Client: What chemical problem does this site pose? The target is a lipid/polyisoprenoid-binding YceI-like domain-containing protein from Actinomycetes.

Consultant: It sets greasy methionine and phenylalanine side chains on loops beside a helix rich in basic residues, so a binder meets oil and charge close together. All structures and outcomes here are computed, not measured by experiment.

Client: The target sequence is: MTNATVQPPAVGTYLIDPSTSTIRFTTRHMFGAQAVKGTFDLRSGEILVADPLTASQVAASASADSFATGNPKRDKHVKSADFLQAEAHPEISFRSSELIRDDASWRLRGTITARGNTAPIELTIIEATTDPTGLALRATGKVDRYAHGITKGKGMAARYLTLDISAHANRV

The starting design, a 66-residue minibinder, is: MSSSESSESRRERRREILLEFAASEFEEFMEILRRLMSSGRSSRRIAALLRGMALFLAYVRRVLRS

Here is the predicted structure of the unmutated complex.
């Protein structure tokens, strides 16, 4: 997916623009019978582009209470204490630990903290474009809610959520 | 933020949220079922949906009893 002829981004700090960036997810509810798609709102994010590029770092924050699937009653249930507990844990955060080149793609390892529990995640960067002032990335990954202590409703709600993240960041 | 709410009030709010969710999910189930029935096919998908619905009802009942 990554175009090998695209110039690497300039070294520096890039701030992710929440207004043009999206965190989409898909999962299944109803013991597998129902596909559920939704979003979280990004609150902030920062990309430190380094040389070598593998030394680059990413940190980002999303709002737990922004969980939205187009069904308000489902959203309220998922934001409640049985699942996200968004009132007590309003931030879902990501911090990278390692950026790895793998054949034609880049993998970004790090951790997500949600509901007060930190667990590893790996994102695959499937698209990247640059210009002199900015960086646009698209990444996919898989979240294991059980690793975050969100273990109620086993079967009713799937264990894993698939992420599809689009981030636009401006160089400072 | 919610430390002042009694345990009885938290339990009642949890039940209300669950029941509203359950009602909304029934509405979605019925819509999905109608669409599958109108397609004239998908007996395997209909059976899977009905099984999911039955398991969901059992889940809701179990949570309400706790």
């Amino acid at each position: 997916m990554t175009n090998a002829t695209v110039q690497p981004p300039a070294v520096g700090t890039y701030l992710i623009d929440p207004s043009t960036s999206t965190i989409r997810f898909t999962t299944r509810h109803m013991f597998g019978a129902q596909a559920v798609k939704g979003t979280f709102d990004l609150r902030s994010g920062e990309i430190l582009v380094a040389d070598p590029l593998t030394a680059s770092q990413v940190a980002a924050s999303a709002s737990a209470d922004s969980f939205a699937t187009g069904n308000p009653k489902r959203d309220k249930h998922v934001k409640s204490a049985d699942f996200l507990q968004a009132e007590a844990h309003p931030e879902i955060s990501f911090r990278s630990s390692e950026l790895i080149r793998d054949d034609a793609s880049w993998r970004l390892r790090g951790t997500i903290t949600a509901r007060g529990n930190t667990a590893p995640i790996e994102l695959t960067i499937i698209e990247a474009t640059t210009d002199p002032t900015g960086l646009a990335l698209r990444a996919t990954g898989k979240v294991d809610r059980y690793a975050h202590g969100i273990t109620k409703g086993k079967g009713m709600a799937a264990r894993y959520l698939t992420l599809d993240i689009s981030a636009h960041a401006n160089r400072v | 933020m919610s430390s002042s709410e009694s345990s009885e009030s938290r339990r009642e709010r949890r039940r209300e949220i669950l029941l509203e969710f359950a009602a909304s999910e029934f509405e979605e189930f019925m819509e999905i079922l109608r669409r599958l029935m109108s397609s004239g096919r998908s007996s395997r998908r209909i059976a899977a949906l009905l099984r999911g619905m039955a398991l969901f009802l059992a889940y809701v009942r179990r949570v309400l009893r706790s």

How do they meet?

Consultant: The binder's first helix lies against the target's Lys73, Arg74, Lys76 and His77, and its second against the target's Met30, Phe31 and Met156. Every change is made in the binder, and each mutant is compared with its parent, the best design so far.

Client: Following serine 24 to lysine and tyrosine 59 to valine, how does the binder compare?

Consultant: It is predicted to bind far worse, with no reliable pose. Ser24 hydrogen-bonds to the target's Asn71 and rests against Lys73, where another lysine may be repelled. Tyr59 covers the target's Phe31, Gly153 and Met156, probably too much surface for valine. Either change could be responsible.

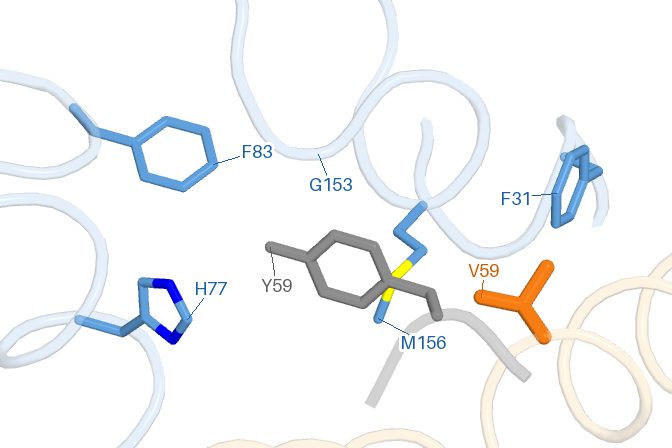
Tyrosine 59 to valine near the target's Phe31, Gly153 and Met156, with the old side chain gray, the new one orange and target residues blue. Dashes in these pictures mark polar contacts in a single prediction; the discussion ignores those that don't recur across predictions.

Client: Would leucine 55 to tryptophan be expected to raise or lower binding?

Consultant: The prediction is that it lowers it. Leu55 sits against the target's Phe31 in the parent, but the mutant has no dependable placement. A broad, rigid ring may fit poorly here.

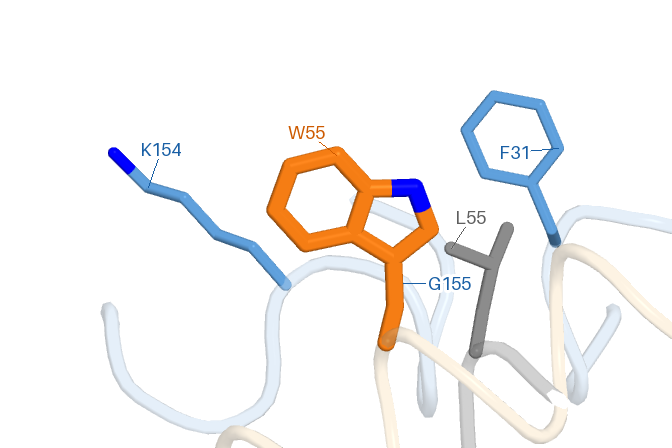
Leucine 55 to tryptophan near the target's Phe31, Lys154 and Gly155.

Client: After leucine 55 to arginine and tyrosine 59 to tryptophan, is it predicted to attach better?

Consultant: Yes, it is predicted to, and this mutant becomes the parent. Arg55 still lies on the target's Phe31, and Trp59 keeps Phe31, Gly153 and Met156. Arginine can lay its flat, charged end on an aromatic ring, and tryptophan offers more surface than tyrosine, but their shares cannot be separated.

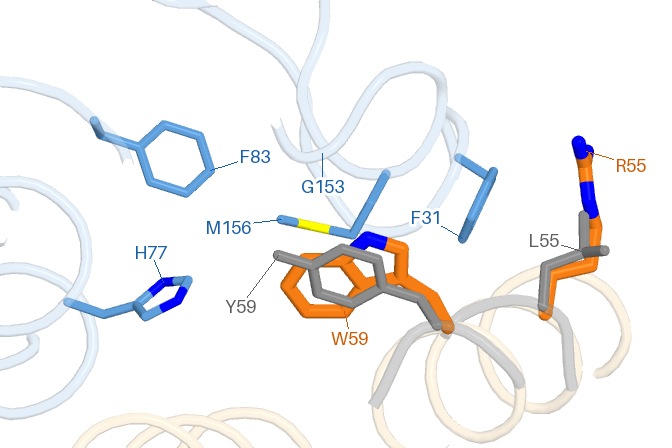
Leucine 55 to arginine and tyrosine 59 to tryptophan near the target's Phe31, Gly153 and Met156.

Client: How does it compare following arginine 55 to glutamate and phenylalanine 56 to glutamate?

Consultant: Predicted binding is far worse, and no pose is convincing. The parent's Arg55 contacts the target's Phe31, and its Phe56 contacts Met30 and Met156. Burying carboxylates against that oily patch would probably cost them their water with little in return.

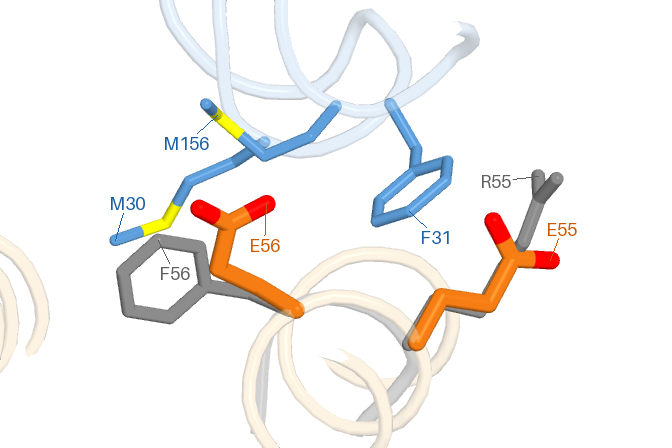
Arginine 55 and phenylalanine 56 to glutamate, laid onto the parent's pose, near the target's Met30, Phe31 and Met156.

Client: Would glutamate 28 to phenylalanine with phenylalanine 29 to tyrosine be expected to raise or lower binding?

Consultant: Lower it greatly, by prediction, leaving the pose uncertain. Glu28 hydrogen-bonds to the target's Asn71 and forms a salt bridge with Arg74, and phenylalanine can do neither. Tyr29 also adds a hydroxyl to a ring that lies on the target's Met30, which may contribute.

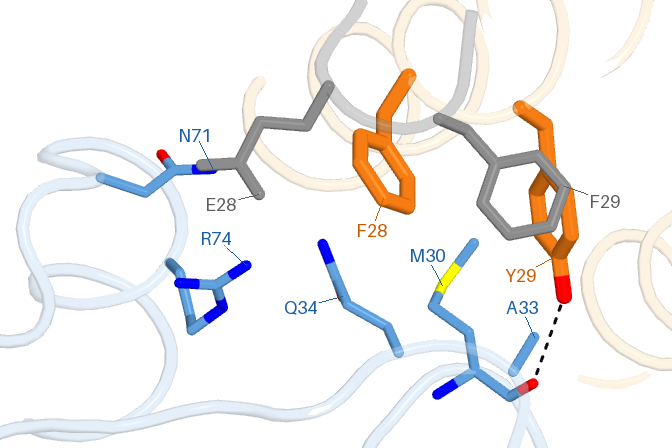
Glutamate 28 to phenylalanine and phenylalanine 29 to tyrosine near the target's Met30, Asn71 and Arg74.

Client: Is it expected to attach better after phenylalanine 21 to asparagine and phenylalanine 29 to methionine?

Consultant: No, it is predicted to attach less well. Phe21 spans the target's Lys73, Arg74, His77 and Met156, whereas Asn21 reaches only His77, albeit with a hydrogen bond. Met29 keeps the target's Met30, while Ile17 loses its packing. The missing ring at 21 is a plausible cause, though it is not isolated.

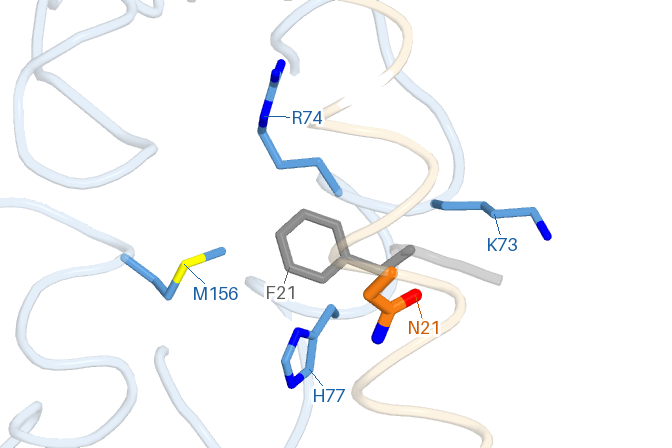
Phenylalanine 21 to asparagine near the target's Lys73, Arg74, His77 and Met156.

Client: Following arginine 14 to lysine and phenylalanine 56 to tryptophan, how does it compare?

Consultant: Its modelled binding is worse. Arg14 forms a salt bridge with the target's Asp82, which Lys14 only grazes. Trp56 keeps the target's Met30 and Met156, but Glu20 loses its salt bridge to the target's Lys73. Lysine's shorter reach or a shift caused by the larger ring could explain it.

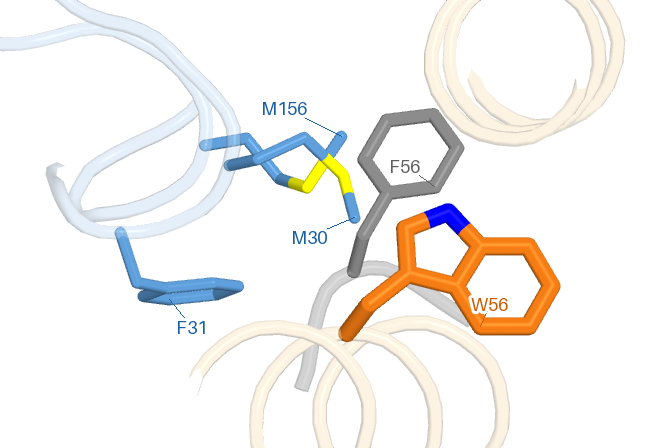
Phenylalanine 56 to tryptophan near the target's Met30, Phe31 and Met156.

Client: Is phenylalanine 21 to tyrosine predicted to raise or lower binding?

Consultant: Raise it greatly, the prediction says, and Tyr21 is carried forward. The ring still lies against the target's Lys73, Arg74 and His77, though it gives up Met156, and Phe29 leaves the target's Met30. A hydroxyl may suit these polar surroundings, but no new hydrogen bond appears, so the contacts do not explain the gain.

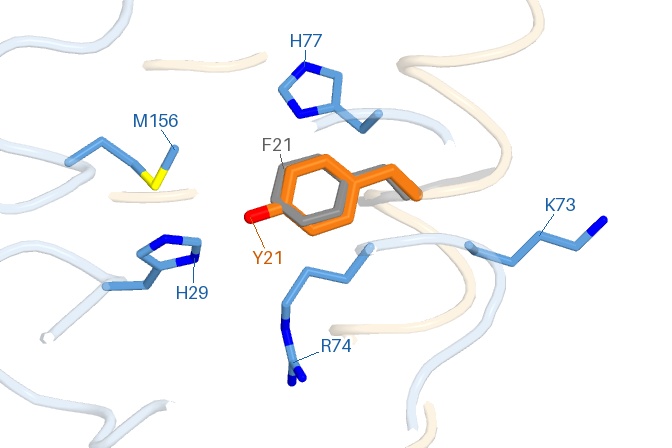
Phenylalanine 21 to tyrosine near the target's His29, Lys73, Arg74, His77 and Met156.

Client: After isoleucine 17 to asparagine and leucine 18 to valine, is it predicted to attach better?

Consultant: No, it is expected to attach far less well. Ile17 rests on the target's Lys76 and His77, and Leu18 on His77. Asn17 makes no lasting contact, and Val18 just brushes the target's His77 and Asp82. This stretch seems to need nonpolar side chains with enough reach.

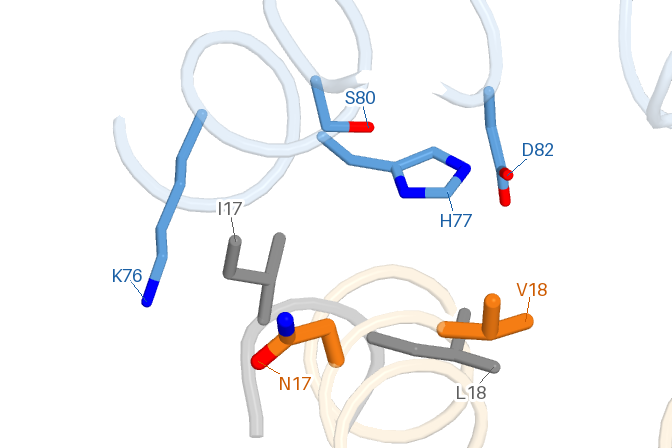
Isoleucine 17 to asparagine and leucine 18 to valine near the target's Lys76, His77, Ser80 and Asp82.

Client: How does it compare following glutamate 27 to lysine and glycine 52 to valine?

Consultant: It is predicted to bind comparably, so the parent stays. Neither side chain at 27 holds onto the target. Val52 settles against the target's Met30 and Ala33, which glycine only skims, but Glu25 loses its hydrogen bond to the target's Gln34 and Met53 leaves Met30. Gains and losses may cancel.

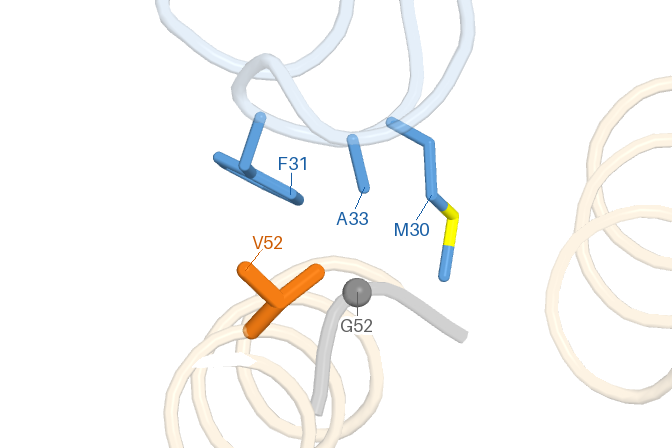
Glycine 52 to valine near the target's Met30, Phe31 and Ala33.

Client: Would isoleucine 17 to valine with arginine 55 to lysine be expected to raise or lower binding?

Consultant: It is expected to lower it sharply. Val17 keeps the target's Lys76 and His77, and Lys55 keeps Phe31, so the contacts leave the drop unexplained. Valine lacks a carbon and lysine lacks arginine's flat end, so even conservative changes may loosen the fit.

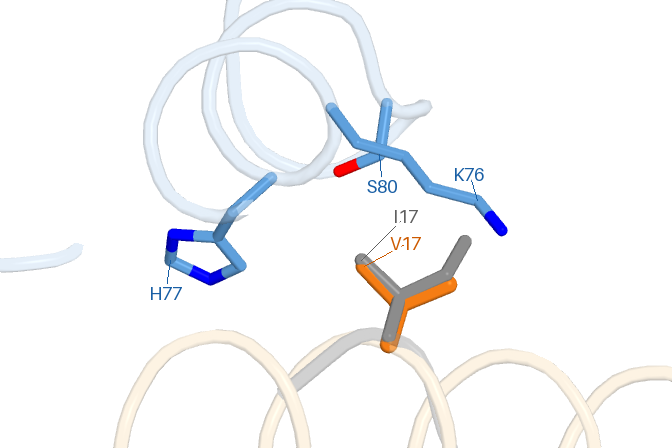
Isoleucine 17 to valine near the target's Lys76, His77 and Ser80.

Client: Is it expected to attach better after glutamate 28 to arginine and arginine 62 to serine?

Consultant: No, less well, according to the prediction. Arg28 gives up glutamate's bonds to the target's Asn71 and Arg74 and merely grazes Gln34. Ser62 loses only a faint touch on the target's Phe31. Reversing the charge near the target's Arg74 looks the likelier cause.

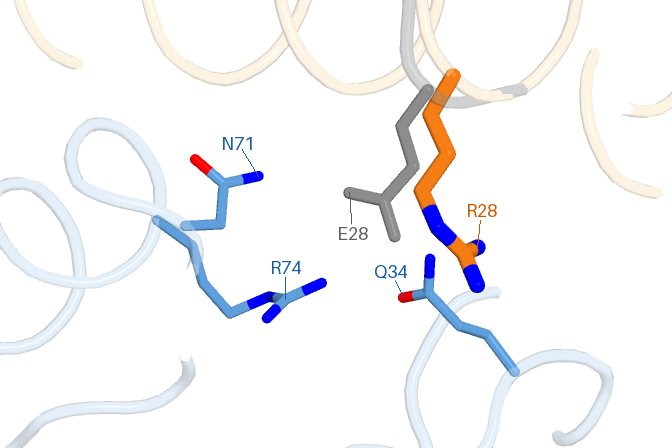
Glutamate 28 to arginine near the target's Gln34, Asn71 and Arg74.

Client: Following glutamate 25 to methionine and glutamate 28 to tyrosine, how does it compare?

Consultant: It is predicted to bind far worse, without a trustworthy pose. Both glutamates pair with the target's Arg74, while Glu25 also hydrogen-bonds to the target's Gln34 and Glu28 to Asn71. Removing both charges probably dismantles that polar network.

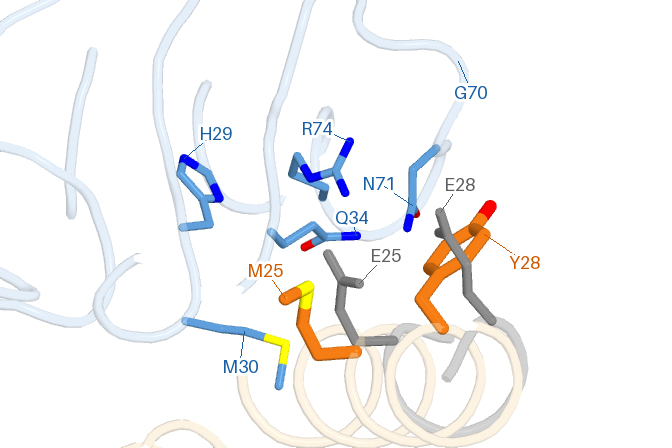
Glutamate 25 to methionine and glutamate 28 to tyrosine near the target's Met30, Gln34, Asn71 and Arg74.

Client: Is glutamate 25 to glutamine with alanine 48 to arginine predicted to raise or lower binding?

Consultant: Lower it, as modelled. Gln25 keeps the target's Met30 and adds Met156, but loses the bonds to Gln34 and Arg74. Position 48 trades a light touch on the target's Ala33 for one on Phe31. Since glutamine has nearly glutamate's shape, charge may matter at 25, though Arg48 could share the blame.

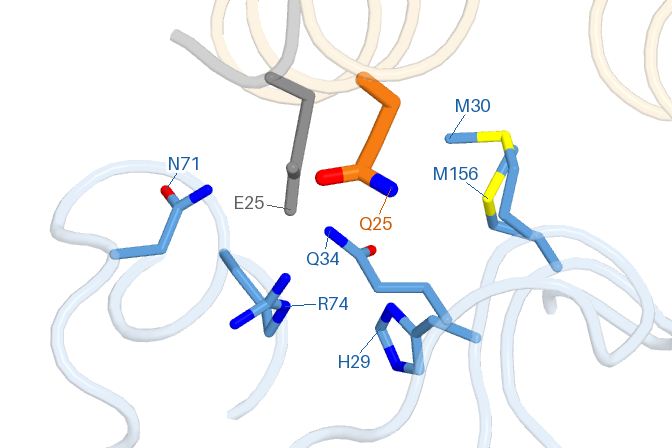
Glutamate 25 to glutamine near the target's Met30, Gln34, Arg74 and Met156.

Client: After phenylalanine 29 to leucine, is it expected to attach better?

Consultant: No, predicted binding falls steeply. Phe29 has no stable target contact in this parent, whereas Leu29 reaches the target's Met30 and Met53 loses it. That exchange hardly accounts for the drop. Perhaps the ring helps hold the binder's helices in position.

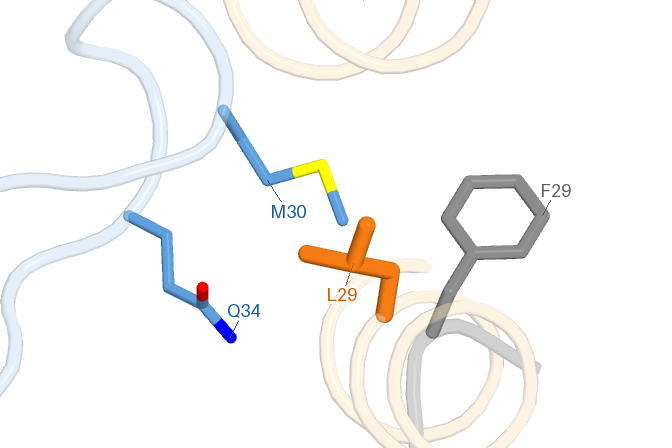
Phenylalanine 29 to leucine near the target's Met30 and Gln34.

Client: How does it compare following glycine 52 to valine and valine 63 to glutamate?

Consultant: It is predicted to bind better, and both changes enter the parent. Val52 now sits on the target's Ala33. Val63 has no lasting contact, but Glu63 forms a salt bridge with the target's Lys152, despite the like charge of Asp82 nearby. Val52 brings no gain when paired with Lys27, which points toward Glu63, although neither is tested alone.

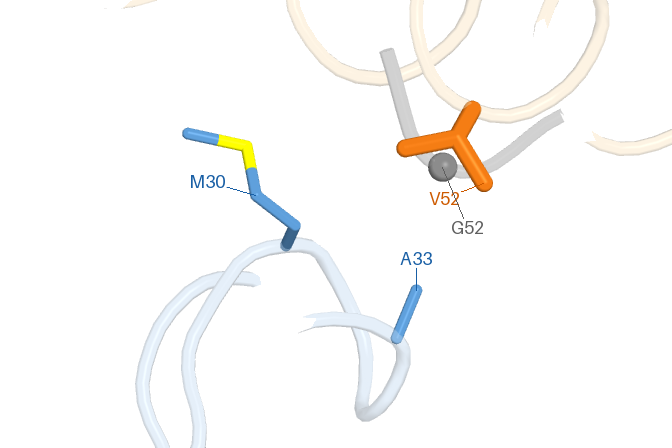
Glycine 52 to valine near the target's Met30 and Ala33.

Client: Would methionine 1 to serine be expected to raise or lower binding?

Consultant: Neither; predicted binding stays about the same. At this tip of the binder, neither side chain engages the target.

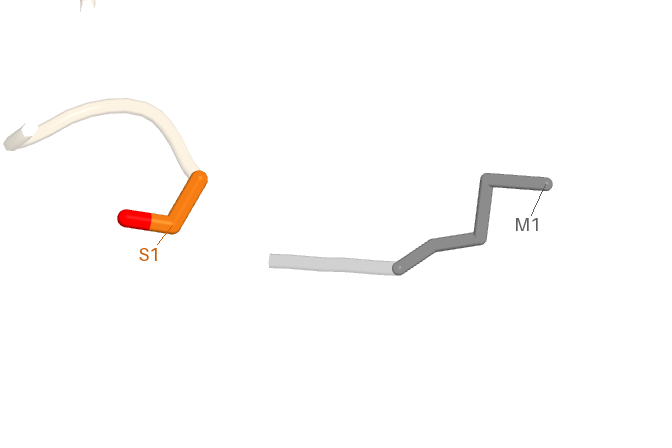
Methionine 1 to serine, with the old binder laid onto the new pose and no target residue close enough to draw.

Client: Is it predicted to attach better after glutamate 5 to methionine?

Consultant: No, about as before, by prediction. This loop position makes no sustained contact either way, so its charge seems to matter little.

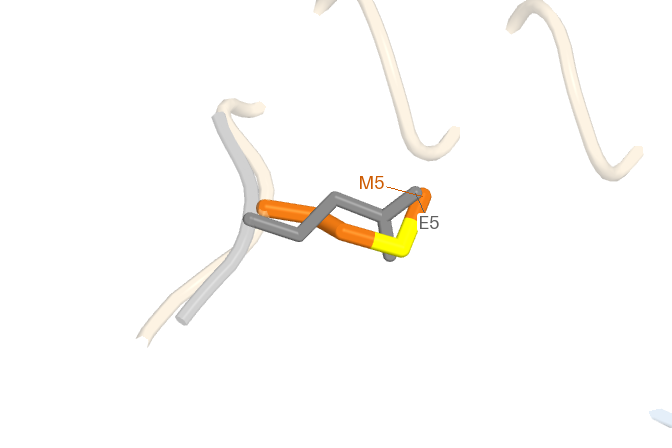
Glutamate 5 to methionine, with no target residue close enough to draw.

Client: Following arginine 41 to alanine, how does it compare?

Consultant: It is expected to bind comparably, and the parent stays. Neither side chain in this connecting loop holds the target. Phe56 loses the target's Met156, with no evident cost.

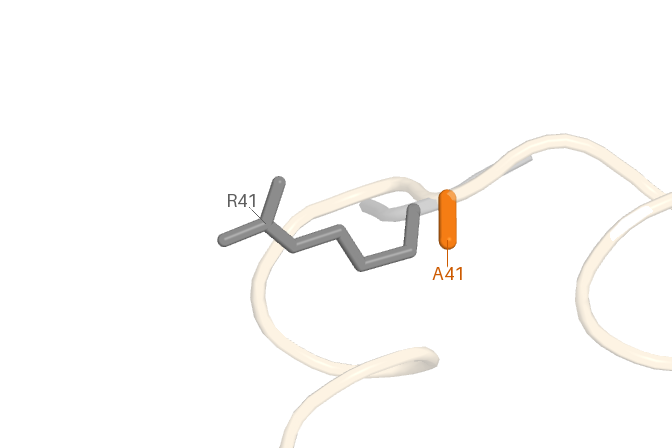
Arginine 41 to alanine, with no target residue close enough to draw.

Client: Which design is best overall?

Consultant: The one carrying Tyr21, Val52, Arg55, Trp59 and Glu63. It is predicted to bind far better than the start, with a confidently modelled interface. Its sequence is: MSSSESSESRRERRREILLEYAASEFEEFMEILRRLMSSGRSSRRIAALLRVMARFLAWVRRELRS

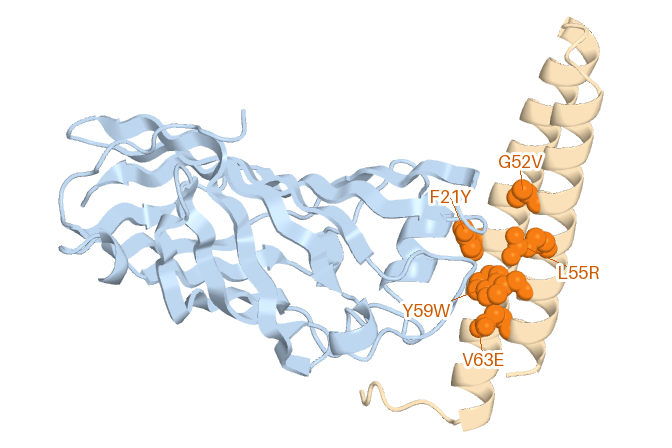
The final complex, with the target pale blue, the binder pale orange and side chains that differ from the start as orange spheres.

Client: So what does this target want from a binder?

Consultant: On the first helix, the predictions favor tyrosine at 21 against the target's Lys73, Arg74 and His77, with nonpolar Ile17 and Leu18 beside His77. They also favor keeping phenylalanine at 29.

On the second helix, they favor aromatic Phe56 and Trp59 over the target's Met30, Phe31 and Met156, with Arg55 on Phe31 and Val52 against Ala33.

Around this core they favor matched polar partners: Arg14 for the target's Asp82, Glu20 for Lys73, Ser24 for Asn71, Glu25 for Gln34 and Arg74, and Glu63 for Lys152. Glu28 also seems worth keeping, since every mutant replacing it fares worse, although its bonds are not among the final design's contacts.

The predictions disfavor tryptophan at 55 and leucine at 29. Less certainly, because those changes come in pairs, they argue against acids on the oily patch, removing negative charge near the target's Arg74, and shrinking the side chains at 17, 18, 21 or 59.